# Mutational analysis of an antibody Fv against a bacterial DUF1842 domain-containing protein

The antibody Fv studied here covers a surface of a bacterial DUF1842 domain-containing protein that has two parts: a largely nonpolar patch of β-strands and an adjoining glycine-rich loop. All structures are modelled, and every effect on binding comes from computation, not experiment.

Target sequence: MSTQSNLAGAYLAQGTIGNVGMPGAPIVHFSFVVVPSQHKVSGAVQITQATENGNYSGQVTGTLYATGLGNVTQIVAVKGTIHSEGVMPIEIPFEAHLAIDGSWNGTGGFSYANTHVESVPVTSK

Starting Fv: VH: QITLKESGPTLVKPTQTLTLTCTVSGFSLADFMINWIRQPPGKALEWLGVIFQIGVALYNAAFMSRLTITKDNSKNQVVLTMNNMDPVDTATYYCARKDELIKRLSLAYWGQGTLVTVSS VL: DIQMTQSPSSLSASVGDRVTITCKASQDISDWLAWYQQKPGKAPKLLIYDASNRLTGVPDRFSGSGYGTDFTFTISSLQPEDIATYFCQQYYDIPLTFGQGTKLEIK

Structure prediction before any mutation:
Amino acid sequence: MSTQSNLAGAYLAQGTIGNVGMPGAPIVHFSFVVVPSQHKVSGAVQITQATENGNYSGQVTGTLYATGLGNVTQIVAVKGTIHSEGVMPIEIPFEAHLAIDGSWNGTGGFSYANTHVESVPVTSK
Amino acid sequence: QITLKESGPTLVKPTQTLTLTCTVSGFSLADFMINWIRQPPGKALEWLGVIFQIGVALYNAAFMSRLTITKDNSKNQVVLTMNNMDPVDTATYYCARKDELIKRLSLAYWGQGTLVTVSS
Amino acid sequence: DIQMTQSPSSLSASVGDRVTITCKASQDISDWLAWYQQKPGKAPKLLIYDASNRLTGVPDRFSGSGYGTDFTFTISSLQPEDIATYFCQQYYDIPLTFGQGTKLEIK
Repeated sequence: MSTQSNLAGAYLAQGTIGNVGMPGAPIVHFSFVVVPSQHKVSGAVQITQATENGNYSGQVTGTLYATGLGNVTQIVAVKGTIHSEGVMPIEIPFEAHLAIDGSWNGTGGFSYANTHVESVPVTSK
Repeated sequence: QITLKESGPTLVKPTQTLTLTCTVSGFSLADFMINWIRQPPGKALEWLGVIFQIGVALYNAAFMSRLTITKDNSKNQVVLTMNNMDPVDTATYYCARKDELIKRLSLAYWGQGTLVTVSS
Repeated sequence: DIQMTQSPSSLSASVGDRVTITCKASQDISDWLAWYQQKPGKAPKLLIYDASNRLTGVPDRFSGSGYGTDFTFTISSLQPEDIATYFCQQYYDIPLTFGQGTKLEIK
């Protein structure tokens, strides 16, 4: 008899990836549903950037694994498709990785279009 | 039987790029992370980085600008690439893995190591 | 980075002696510490994990203790085959860092 116990252990993780407060830096805002027992992460990202046509949003899915470390306890990788928030929506691939503690604070990186950002803070809301 | 074996050049000239391969057997790279560690002659071990099951790597910040770790699960290979080698990078290079029953990142299985000499 | 300061740097002892090696972390690492043995020309061998747990197959003359910043590794009765260099290693945070090592010799 199977159960829905993994749904009872699911939680919401929200935060940012990026150098918040640095002018012109792209910032990924995430809202993820995490199911640790299944190693699953899914949810939404929104990218904001104070440049022309710098905003995107979309859905991602991915995985979460324990690192075996005491501080950076989790590694997360997500992929998906995002679209521009401008006049003509353009769909592009997005990927991100996070190296974080149990409260979802740490470091990460992401790529979309011709942008690759690495070694920036992950900060929980 | 779990084995790891490092292979690659034993002599590299300054400024050249080092490429080392860790070939594994007895387990799947889809299930285990692989660490790279080096030991300069007569000195302490230095952790270089780790590549996780999902293909994401974390690096020691001291090497991060010139270090890349990648893998190919189908070939049972993890590859370390280090740019702009200098004589101070002369060391024995190891790949290593944690025990399957221990949750934390203590390193139970090591390759035999390969000495890389960086000189003119 | 978390610095691991190991002492002594070298040590001579007789067969049957109790040997003690210490390791100090520059910040609290709880029990996230391992001890390794390394013989010349060989890769390190894990002996103790999580500060005090022996890996399966490691002789019971080897033990570890400590919590927080101060850790001790003990060989209760030194054997000739224990000639090696011993290292502590923290795995609380990246970069993983190692002690400089203690070279152990038999008198």

Residues are numbered sequentially along each chain, not by an antibody scheme. At the start, heavy-chain CDR-H2 lies across the strands, meeting target Tyr65, Ile75, Val76, Ala77, His97 and Ala99. The target loop, Thr67 to Val72, is met mainly by CDR-H3, CDR-L1 and CDR-L3. Each design is made from the current lead, the best sequence so far, which is initially the starting Fv.

## Heavy-chain D99H

Carrying heavy-chain D99H, the binder forms a predicted interaction with the target that roughly matches that of the current lead. Neither aspartate nor histidine makes a lasting target contact from this CDR-H3 position, which may explain why losing the negative charge matters little. The mutation is not retained.

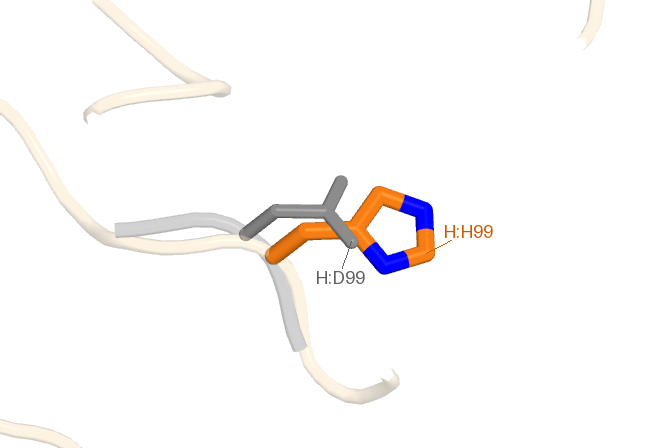
Heavy-chain D99H, with the old side chain in gray and the new in orange; target residues, blue in other close-ups, are too distant to appear. Only one of the repeated predictions is pictured each time, with dashes for its possible hydrogen bonds; the text goes by what most predictions agree on, which may be fewer bonds.

## Heavy-chain R104L/L105I

With heavy-chain R104L/L105I, the modelled complex appears far less stable than that of the current lead. Beforehand, CDR-H3 Arg104 grazes target Gly68, while its neighbor Leu105 rests against target Gly68 and Leu69 and forms a main-chain hydrogen bond with Gly68. The mutant cannot be placed reliably on the target, so its contacts offer no explanation. The pair is discarded, with neither mutation singled out.

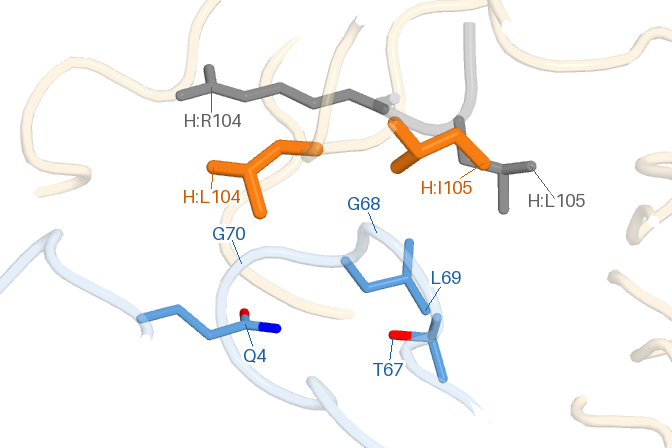
Heavy-chain R104L/L105I, shown with target Thr67, Gly68, Leu69 and Gly70.

## Heavy-chain F52Y/L58H

Consider heavy-chain F52Y/L58H. Relative to the current lead, predicted affinity is lowered. In CDR-H2, Tyr52 keeps the phenylalanine's contacts with target Thr67 and Ile75. However, where Leu58 sits against target Ile75 and Ala99, histidine only skims these and Val72. Heavy-chain Val56 also loses target Ile75, although heavy-chain Gln53 gains target Tyr65. Added polarity may suit this nonpolar patch poorly, and the pair is dropped.

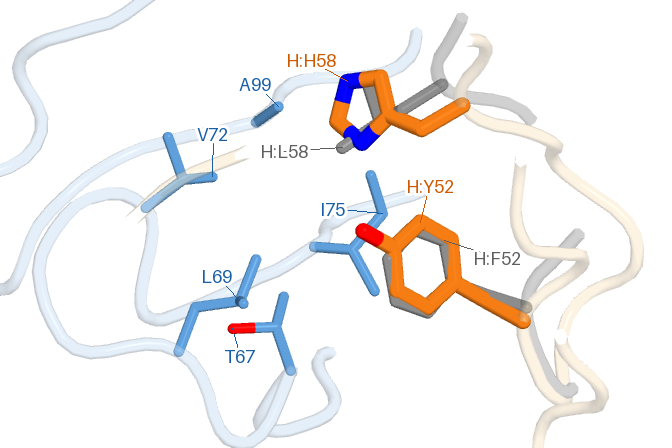
Heavy-chain F52Y/L58H, shown with target Thr67, Val72, Ile75 and Ala99.

## Heavy-chain L105M

Carrying heavy-chain L105M, the binder is predicted to interact more strongly with the target than the current lead does. Methionine preserves the backbone hydrogen bond to target Gly68 and the contact with Leu69, while giving up leucine's packing against Gly68. No new contact explains the gain, but an unbranched, flexible side chain may fit more easily beside the loop. This design becomes the current lead.

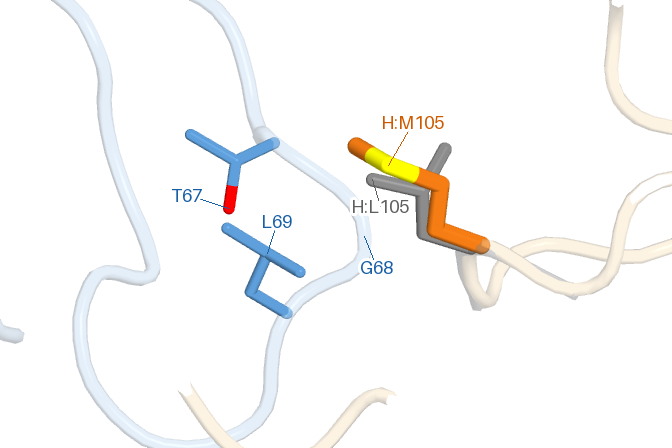
Heavy-chain L105M, shown with target Thr67, Gly68 and Leu69.

## Heavy-chain I54P with light-chain W32Y

With heavy-chain I54P and light-chain W32Y, the computed complex appears more stable than that of the current lead. In CDR-H2, proline retains isoleucine's contacts with target Tyr65, Ile75 and Ala77, but not Val76. In CDR-L1, tyrosine retains tryptophan's contacts with target Leu69 and Gly70, but not Gly68. Heavy-chain Gln53 now meets target Tyr65, and heavy-chain Leu58 leaves target Ala99.

Proline may stiffen CDR-H2, and a smaller aromatic ring may sit better against the target loop, but the contributions cannot be separated. Both mutations join L105M in the current lead.

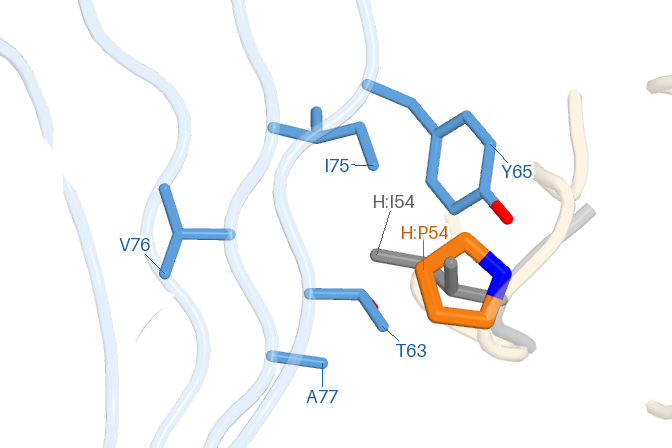
Heavy-chain I54P, shown with target Tyr65, Ile75, Val76 and Ala77.

## Heavy-chain M105W

Consider heavy-chain M105W. Predicted affinity falls far below that of the current lead. Tryptophan keeps methionine's backbone bond to target Gly68 and its contact with Leu69, and also reaches Thr67. Heavy-chain Leu58 regains target Ala99, and light-chain Tyr91 adds a backbone hydrogen bond to target Gly70. These added contacts do not explain the loss; possibly the rigid indole is too bulky to fit without strain. Methionine stays.

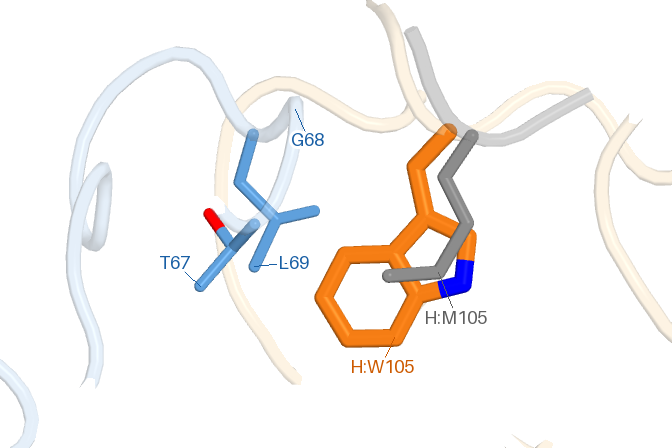
Heavy-chain M105W, shown with target Thr67, Gly68 and Leu69.

## Light-chain Y92W

Carrying light-chain Y92W, the binder forms a computed interaction about as strong as that of the current lead. At this CDR-L3 position, both aromatic residues lie against target Gly70 and form backbone-to-backbone hydrogen bonds with Gly70 and Asn71. Such bonds need no particular ring, which probably accounts for the tolerance. Tyrosine is kept.

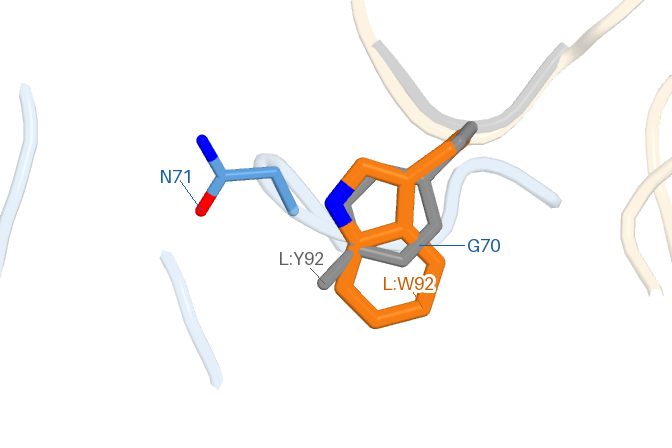
Light-chain Y92W, shown with target Gly70 and Asn71.

## Light-chain Y92R

With light-chain Y92R, the modelled complex appears about as stable as that of the current lead. Arginine maintains tyrosine's backbone bonds and its contact with target Gly70, and adds a hydrogen bond to target Asn71. Heavy-chain Met105 also settles against target Gly68. The new bond may merely repay the cost of taking polar groups out of water, and the mutation is not adopted.

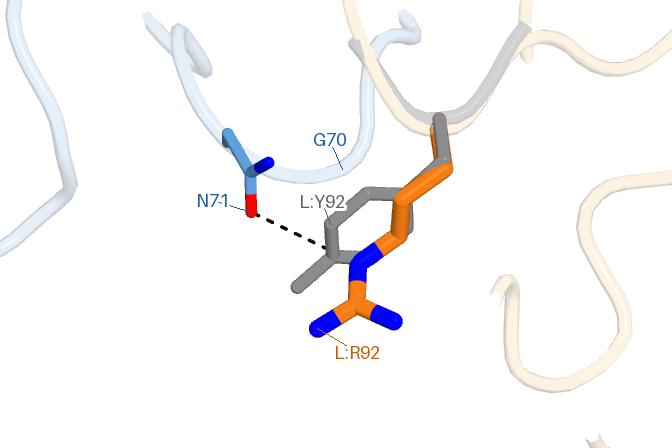
Light-chain Y92R, shown with target Gly70 and Asn71.

## Heavy-chain M105Q

Consider heavy-chain M105Q. Relative to the current lead, expected affinity is essentially unchanged. Like methionine, glutamine bonds through its backbone to target Gly68 and contacts Leu69. It adds a hydrogen bond to the backbone of target Thr67, and both it and heavy-chain Arg104 press against Gly68. Glutamine is polar but similarly long and unbranched, suggesting that shape matters more here than hydrophobicity. Methionine remains.

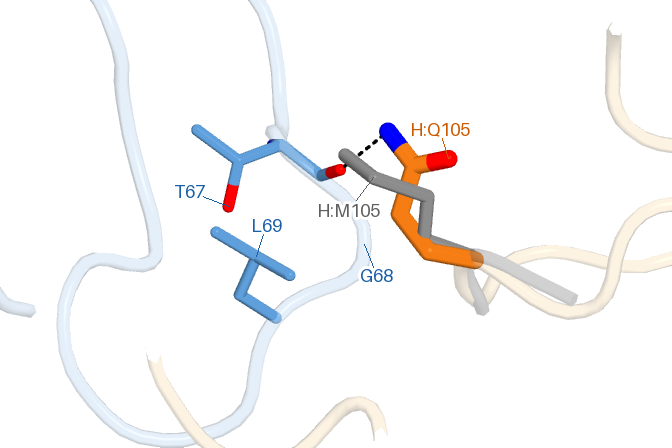
Heavy-chain M105Q, shown with target Thr67, Gly68 and Leu69.

## Heavy-chain P54A/V56I

Carrying heavy-chain P54A/V56I, the binder forms a weaker predicted interaction than the current lead. Whereas proline nestles against target Tyr65, Ile75 and Ala77, alanine only brushes Thr63 and Ala77. Heavy-chain Ile56 keeps valine's contact with target His97 and extends to Ile75 and Ala77. One reading is that this extra reach cannot replace proline's packing and rigidity, although neither mutation is tested alone. Both are set aside.

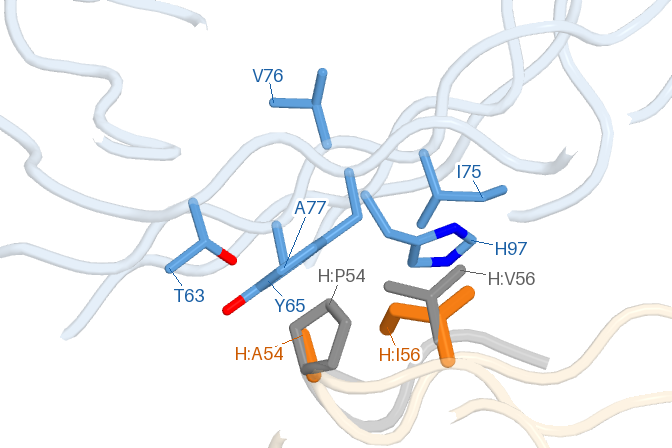
Heavy-chain P54A/V56I, shown with target Thr63, Tyr65, Ile75, Ala77 and His97.

## Light-chain Y91I/L96F

With light-chain Y91I/L96F, the computed complex appears much less stable than that of the current lead. CDR-L3 residue 91, whether tyrosine or isoleucine, makes only glancing contact with target Gly68 through Gly70. Light-chain Phe96 bears on target Leu69, which the original leucine scarcely reaches, while heavy-chain Met105 loses its contact there. The new ring may displace methionine, though removing the tyrosine could also matter. Neither mutation is retained.

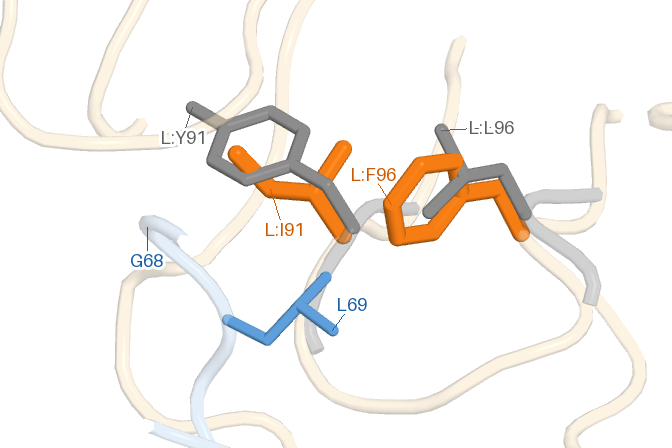
Light-chain Y91I/L96F, shown with target Gly68 and Leu69.

## Light-chain D93Q

Consider light-chain D93Q. Predicted affinity is neither appreciably raised nor lowered relative to the current lead. This CDR-L3 residue still hydrogen-bonds to target Asn71 but no longer lies snugly against it. Meanwhile, heavy-chain Met105 gains contact with target Gly68, and light-chain Ile94 with target Leu69. A neutral hydrogen-bonding partner seems sufficient, but the lead keeps aspartate.

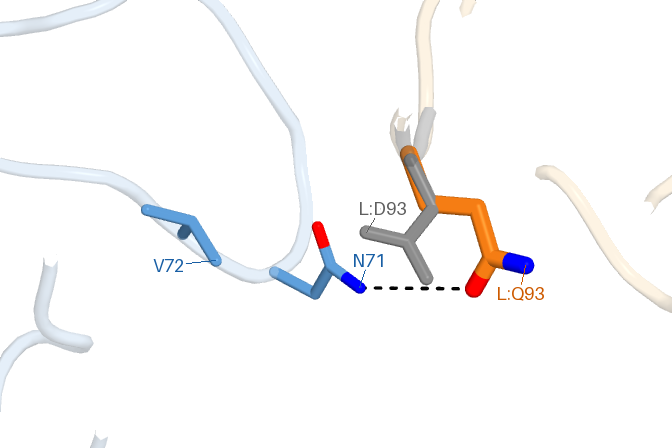
Light-chain D93Q, shown with target Asn71 and Val72.

## Heavy-chain P54L

Carrying heavy-chain P54L, the binder is expected to hold the target more weakly than the current lead does. Leucine covers target Tyr65, Ile75 and Ala77, as proline does, and adds Thr63 and Val76. Since broader coverage brings no benefit, proline's advantage plausibly lies in its compact shape or its restraint of the CDR-H2 backbone. Proline stays.

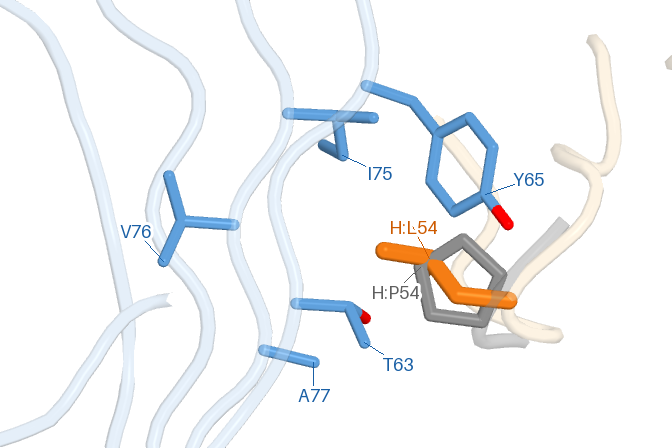
Heavy-chain P54L, shown with target Thr63, Tyr65, Ile75, Val76 and Ala77.

## Heavy-chain F52H with light-chain Y32H

With heavy-chain F52H and light-chain Y32H, the modelled complex appears far less stable than that of the current lead. Heavy-chain His52 still meets target Thr67 and Ile75, whereas light-chain His32 keeps target Gly70 but loses Leu69. Heavy-chain Met105 gains contact with target Gly68, and light-chain Tyr91 a backbone bond to target Gly70. The smaller, more polar rings probably cover target Ile75 and Leu69 less well, but either mutation could dominate. The pair is rejected.

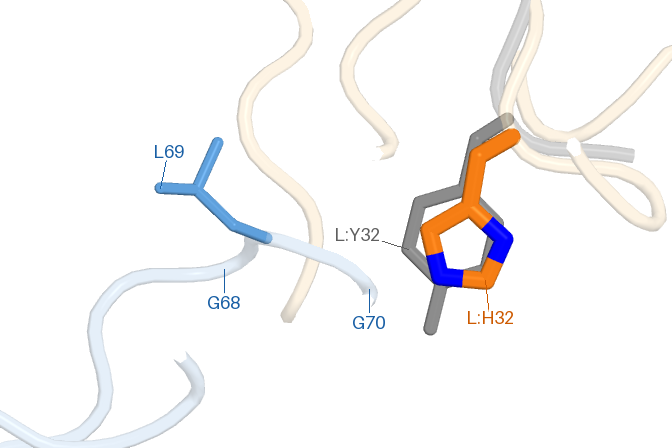
Light-chain Y32H, shown with target Gly68, Leu69 and Gly70.

## Heavy-chain Q53A/M105T

Consider heavy-chain Q53A/M105T. Relative to the current lead, computed affinity is lowered. In CDR-H2, Ala53 still touches target Tyr65, and Leu58 regains target Ala99. Heavy-chain Thr105 preserves the backbone bond to target Gly68 and the Leu69 contact, adding hydrogen bonds to the backbones of Thr67 and Gly68. These may not compensate for shorter side chains or threonine's branching, though the cause is not isolated. The lead is unchanged.

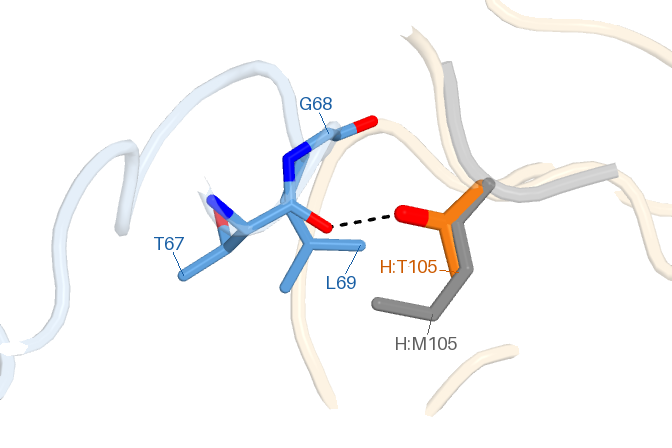
Heavy-chain M105T, shown with target Thr67, Gly68 and Leu69.

## The resulting Fv and the preferences of the target

The best design overall carries heavy-chain I54P/L105M and light-chain W32Y. It is predicted to bind far better than the starting Fv, and its interface is modelled with confidence.

Final Fv: VH: QITLKESGPTLVKPTQTLTLTCTVSGFSLADFMINWIRQPPGKALEWLGVIFQPGVALYNAAFMSRLTITKDNSKNQVVLTMNNMDPVDTATYYCARKDELIKRMSLAYWGQGTLVTVSS VL: DIQMTQSPSSLSASVGDRVTITCKASQDISDYLAWYQQKPGKAPKLLIYDASNRLTGVPDRFSGSGYGTDFTFTISSLQPEDIATYFCQQYYDIPLTFGQGTKLEIK

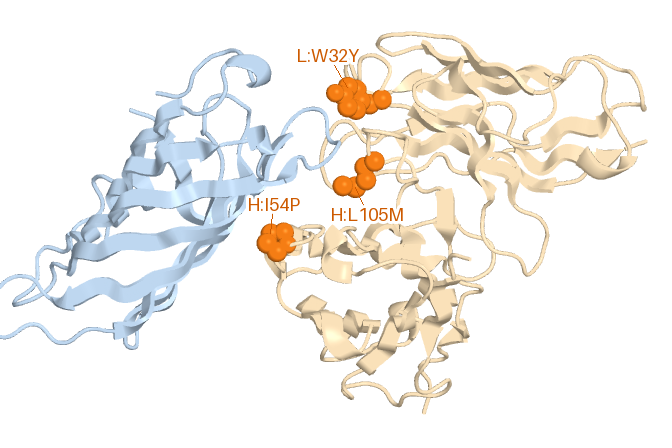
The whole final complex, with the target in pale blue, the binder in pale orange and side chains that differ from the start as orange spheres.

Along the target loop, the predictions favor backbone hydrogen bonding supported by well-fitted side chains. Heavy-chain position 105 bonds to target Gly68 and does best with a long, unbranched residue, methionine or glutamine. Light-chain position 92 bonds to target Gly70 and Asn71 and accepts tyrosine, tryptophan or arginine, while its neighbor at 93 engages Asn71 as either aspartate or glutamine. Light-chain Tyr32 covers target Leu69 and Gly70, although its support comes only from paired mutations.

Over the strands, the predictions favor a compact, mostly nonpolar CDR-H2: heavy-chain Pro54 against target Tyr65, Ile75 and Ala77, with heavy-chain Phe52 retained against target Thr67 and Ile75. Heavy-chain Met33, Gln53 and Val56 complete the footprint at target Thr67, Tyr65 and His97, respectively.

The predictions disfavor tryptophan at heavy-chain 105 and leucine at heavy-chain 54. More tentatively, from paired mutations, they disfavor β-branched residues at heavy-chain 105, alanine at heavy-chain 54, histidine over the nonpolar contacts, and crowding around target Leu69. On this surface, they favor side chains that fit over those that simply add contacts.